Interviewer: The target is a bacterial response regulatory domain-containing protein, with this sequence: MPLFNVMVIDDEIDFMETIVNRLQKRNLKAVGVGSGEEALKLIDQESFDVILLDIKMPGGMDGIETLREIKRRQPLAEVILLTGHASVETSIEGMKLGAFDYLLKPMKFEEVLIKMAAAFEKKALHEGKICGAKIQELRRPGDR

The starting minibinder is: MSFEEQMRALQENFERAMRVTEEDMFEELRENRRAARRGERPEGAGNMSPEEYAAAIKQEAKDVKKGLPVLYAAAFRVLIKLHNQ

All structures and binding outcomes here are computed predictions, and none has been measured.

The first mutation is D to E at binder position 24, where the aspartate only grazes target K25. Give me a call: keep, cut, or indifferent?

Designer: Keep; predicted binding improves greatly, and this becomes the running best. E24 forms salt bridges with target R22, K25 and R26. The extra methylene probably brings the carboxylate within reach of that basic cluster.

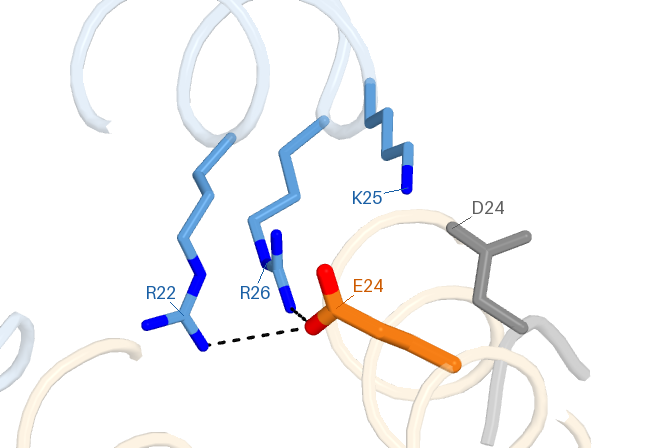
D to E at position 24 beside target R22, K25 and R26, with the old side chain gray, the new one orange and target residues blue. Each close-up shows one of several predicted models, with close polar atoms joined by dashes; only those that persist from model to model count as bonds in the text.

Interviewer: Binder D63 pairs with target K108 but lies against the like-charged E110. What happens to binding with D to K at position 63?

Designer: It likely goes down, so D63 stays. The lysine still touches target E110, but the bridge to K108 is gone. That pairing seems to matter more than relieving the repulsion.

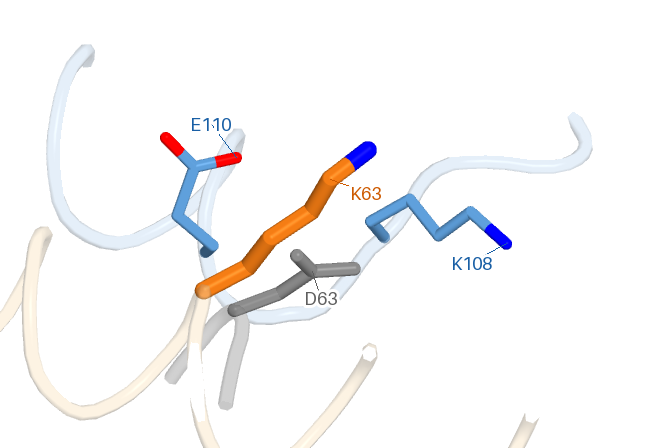
D to K at position 63, with target K108 and E110.

Interviewer: Binder R16 brushes target N27. Should R to V at position 16 go into the affinity-maturation round?

Designer: Optional; predicted binding seems unaffected, and the running best stands. Valine only skims target K25 and N27, apparently trading one marginal contact for another.

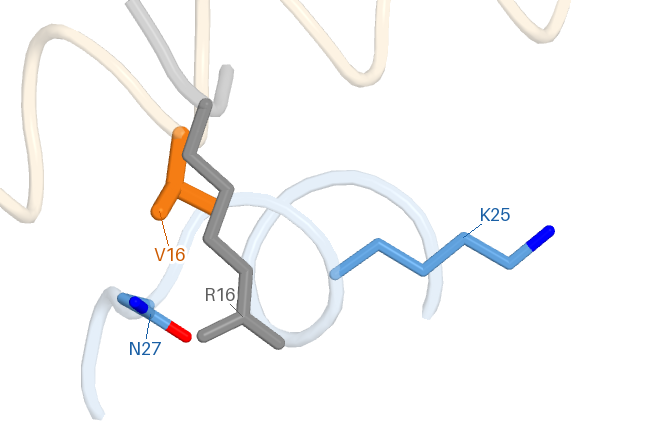
R to V at position 16, with target K25 and N27.

Interviewer: Next come A to F at position 74 and R to H at position 77. The alanine rests on target A117 and E121, and the arginine bridges to E121. Gain, loss, or wash?

Designer: A large predicted loss, so both are dropped. F74 touches target E121 but loses A117, and H77 gives up the salt bridge. The ring may be too bulky and histidine too short and weakly charged, but their effects can't be separated.

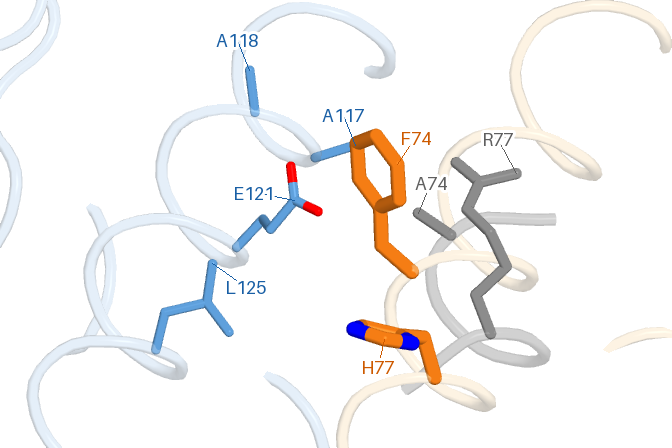
A to F at position 74 and R to H at position 77, with target A117, A118, E121 and L125.

Interviewer: Evaluate L to F at position 10 with L to M at position 68. The first leucine grazes target L3, and the second sits against target L113. Better binder, worse, or equivalent?

Designer: A far worse binder, by prediction, and neither is kept. F10 settles on target L3, and M68 adds target R26. Meanwhile binder V20 loses target K25 and R26, and binder E24 loses its bridge to R22. The contacts alone don't explain a drop this large.

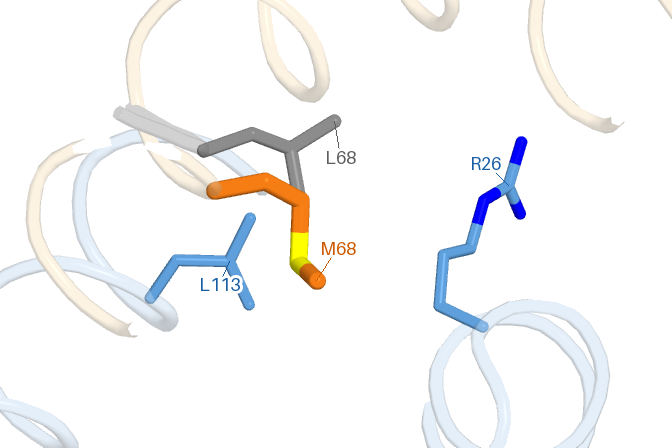
L to M at position 68, with target R26 and L113.

Interviewer: Binder D63 bridges to target K108, while binder K66 hardly reaches target E110. Would D to I at position 63 with K to E at position 66 be a step backward?

Designer: Yes, predicted binding worsens sharply, and the running best stands. The mutant has no reliable bound pose. Losing the bridge and adding an acid near target E110 could both contribute.

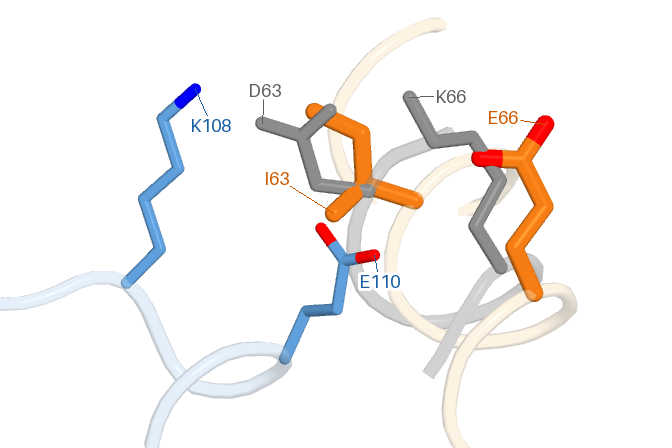
D to I at position 63 and K to E at position 66, with target K108 and E110.

Interviewer: Now R to Q at position 16, V to T at position 64 and K to R at position 81. The old residues respectively brush target N27, rest on F109 and graze L125. Keep, cut, or indifferent?

Designer: Keep; modelled binding improves, and all three enter the running best. Q16 and T64 hold much the same contacts, and R81 skims target E121, A124 and L125. Binder N13 gains a backbone hydrogen bond to target N27, and binder L68 meets target R26, though binder V20 loosens and E24 loses its bridge to target R22. A subtle reseating may explain the gain, which belongs to the set.

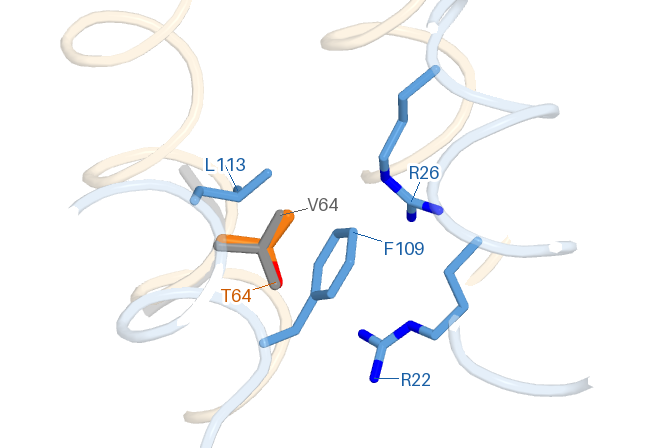
V to T at position 64, with target R22, R26, F109 and L113.

Interviewer: Binder V20 now only brushes target K25 and R26. What happens with V to E at position 20?

Designer: Binding likely goes down a long way, so valine stays. E20 merely grazes target K25, binder E24 loses its bridge to that lysine, and binder E43 ends up near the like-charged target D14. The added acid seems to disturb an existing pairing without making its own.

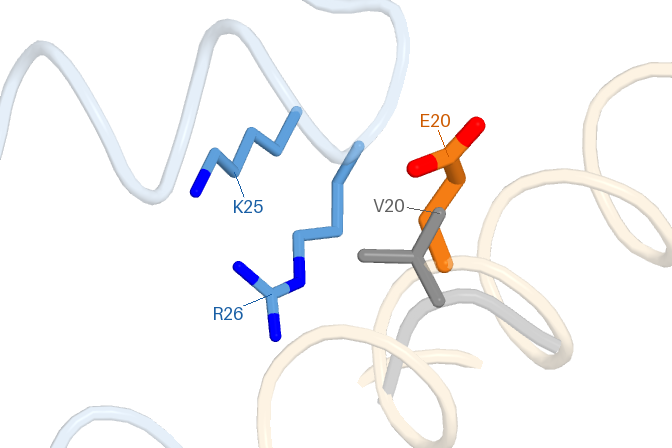
V to E at position 20, with target K25 and R26.

Interviewer: Binder L68 lies against target R26 and L113, and binder R77 pairs with target E121. Should L to N at position 68 with R to E at position 77 go forward?

Designer: No; the pair seems to undermine predicted binding severely, and no dependable pose emerges. Plausibly asparagine suits the hydrophobic contact poorly and glutamate repels target E121, though neither is tested alone.

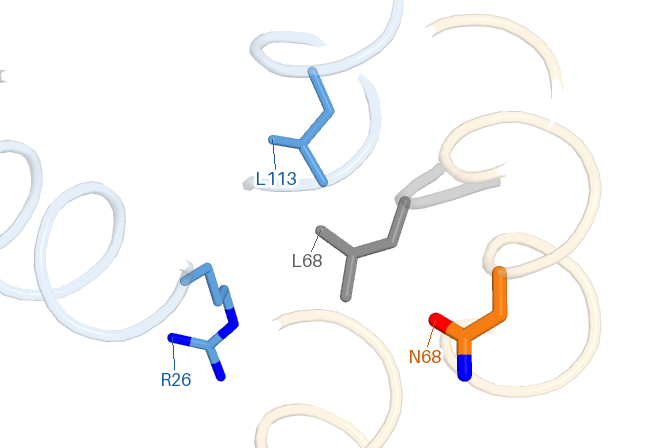
L to N at position 68, laid onto the earlier design's pose, with target R26 and L113.

Interviewer: Quick check on D to R at position 63 with V to L at position 78. The aspartate bridges to target K108, and the valine touches target E121 and A124. Gain, loss, or wash?

Designer: A heavy predicted loss, so neither stays. R63 bridges to target E110 instead of K108, while L78 keeps target A124 but loses E121. The new charge pair apparently can't make up for what the two mutations remove.

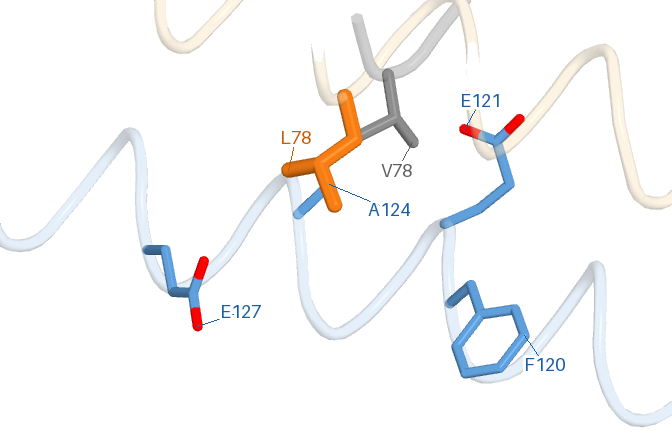
V to L at position 78, with target F120, E121, A124 and E127.

Interviewer: Evaluate A to F at position 17, D to K at position 63 and R to M at position 77. The alanine rests on target R26, and the others bridge to target K108 and E121. Better, worse, or equivalent?

Designer: Predicted to be far worse, with no trustworthy pose, so all are discarded. Lysine at 63 is already unfavorable alone. Removing a second bridge and crowding target R26 may compound that.

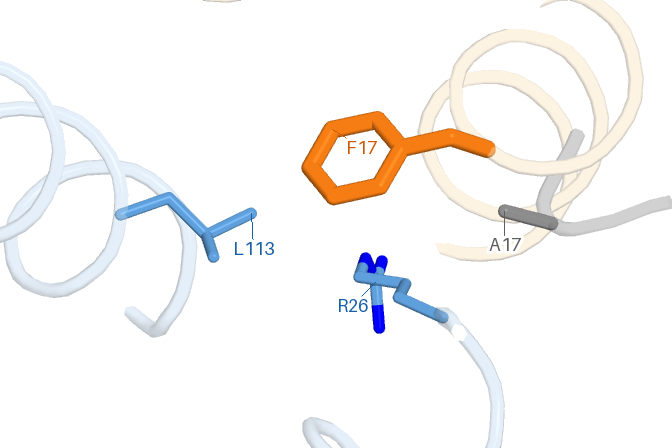
A to F at position 17, with target R26 and L113.

Interviewer: Would L to V at position 68, where leucine contacts target R26 and L113, be a step backward?

Designer: No, the prediction is more like standing still, and L68 remains. Valine only just reaches those residues, which suggests that close packing here isn't essential.

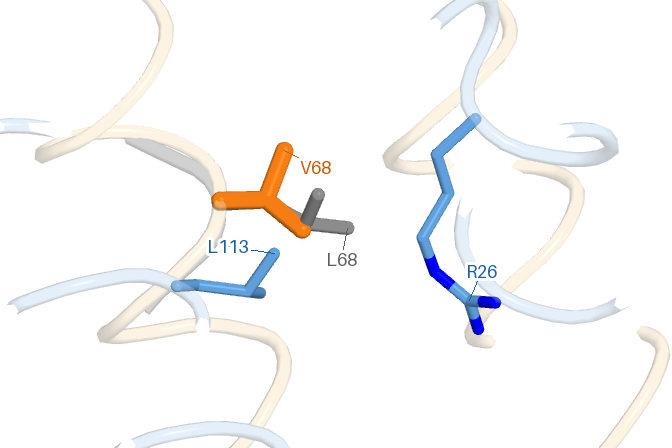
L to V at position 68, with target R26 and L113.

Interviewer: Binder T21 hydrogen-bonds to target R26. Your call on T to E at position 21: keep, cut, or indifferent?

Designer: Cut; computed binding worsens. E21 makes salt bridges with target R22 and R26, so the contacts don't explain it. Perhaps it competes with the binder acids already serving those arginines.

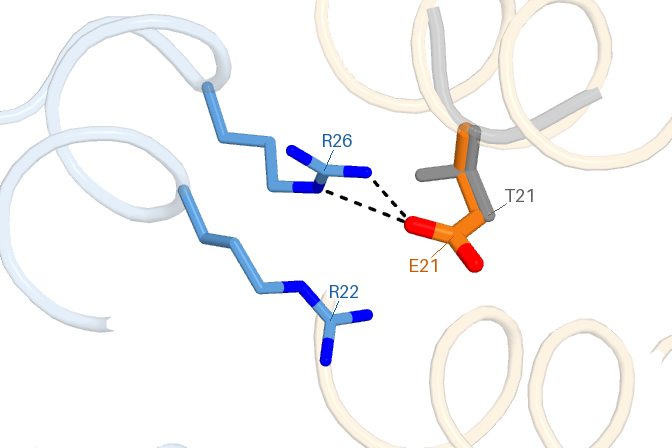
T to E at position 21, with target R22 and R26.

Interviewer: Take T to I at position 21, E to D at position 24 and D to Q at position 63. The threonine hydrogen-bonds to target R26, the glutamate bridges to target K25 and R26, and the aspartate to K108. What happens to binding?

Designer: It likely falls steeply, and the running best stands. I21 loses the hydrogen bond, and D24 bridges only to target R26. Q63 bonds to the backbone of target F109 but can't form a salt bridge. These losses probably outweigh the gains, including a bridge from binder E28 to target K25.

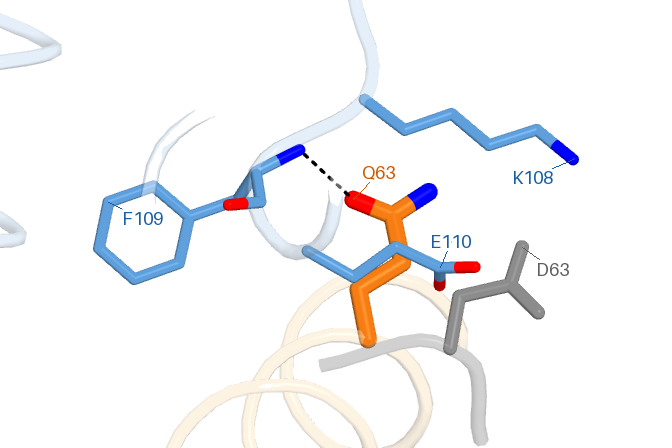
D to Q at position 63, with target K108, F109 and E110.

Interviewer: Binder Q16 lightly touches target N27. Should Q to E at position 16 go into the maturation round?

Designer: Optional; modelled binding seems unaffected, so Q16 stays. Glutamate makes the same faint contact, suggesting that charge matters little here.

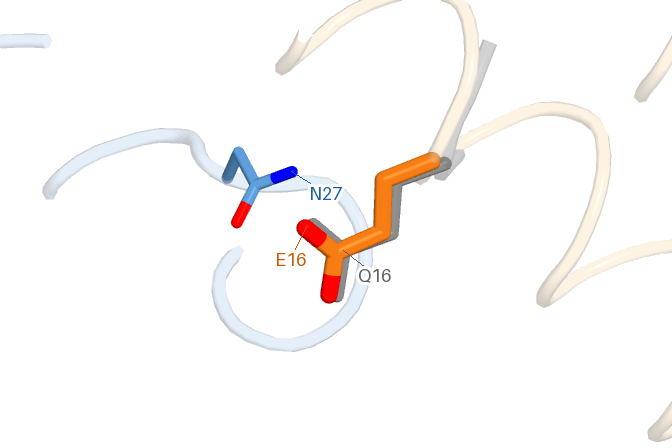
Q to E at position 16, with target N27.

Interviewer: Consider A to L at position 9 and A to L at position 75. Binder A9 has no steady target contact, and A75 rests on target F4. Gain, loss, or wash?

Designer: A predicted gain, and both join the running best. L75 spans target F4 and F120, while L9 still has no steady partner. Binder Q16 gains a hydrogen bond to target N27, and binder Y72 meets target L28. Fuller packing against the aromatic rings is a plausible reason, though neither leucine is tested alone.

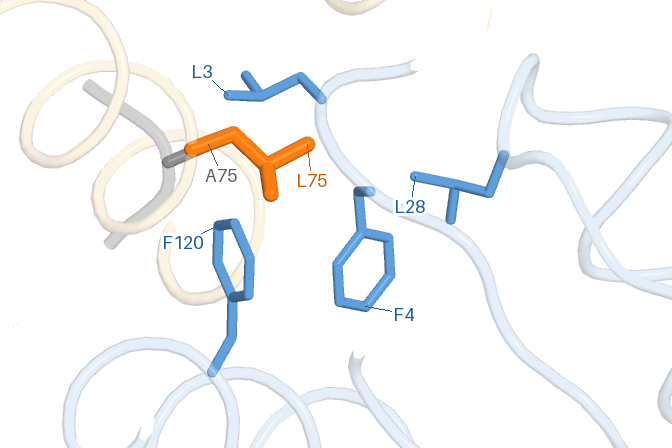
A to L at position 75, with target L3, F4, L28 and F120.

Interviewer: Which design comes out best overall?

Designer: That one, with L9, Q16, E24, T64, L75 and R81. It is predicted to bind far better than the start, with a confidently modelled interface. Its sequence is: MSFEEQMRLLQENFEQAMRVTEEEMFEELRENRRAARRGERPEGAGNMSPEEYAAAIKQEAKDTKKGLPVLYAALFRVLIRLHNQ

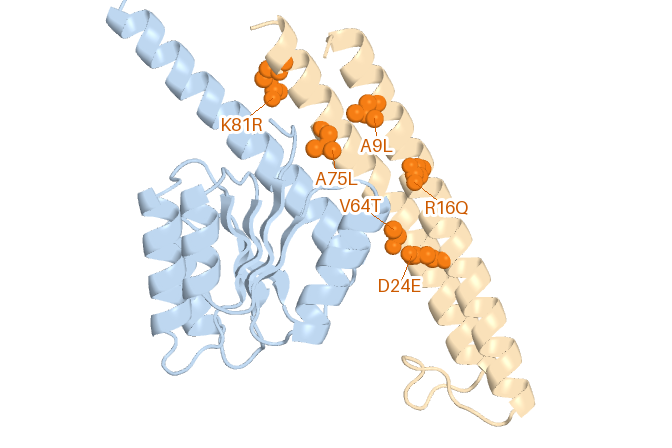
The final complex, with the target pale blue, the binder pale orange and side chains that differ from the start as orange spheres.

Interviewer: So what does this target want from a binder?

Designer: The predictions favor a hydrophobic face flanked by well-placed charges. On the binder's second helix, L68, V70, L71, A74, L75 and V78 cover the target surface around F4, L28, L113, I114, A117 and F120. Leucine fits at 75, valine is tolerated at 68, and 74 probably does best staying small. Binder E60, D63 and R77 pair with target R22, K108 and E121, respectively.

On the first helix, they favor glutamate's reach at 24, toward target K25 and R26, and threonine's hydrogen bond at 21. Position 16 is permissive.

They disfavor extra acids at binder positions 20 and 21, despite the nearby positive charge. Every mutant replacing binder D63 or R77 also fares worse, although only lysine at 63 is tested alone, so the safer choice is to preserve both salt bridges.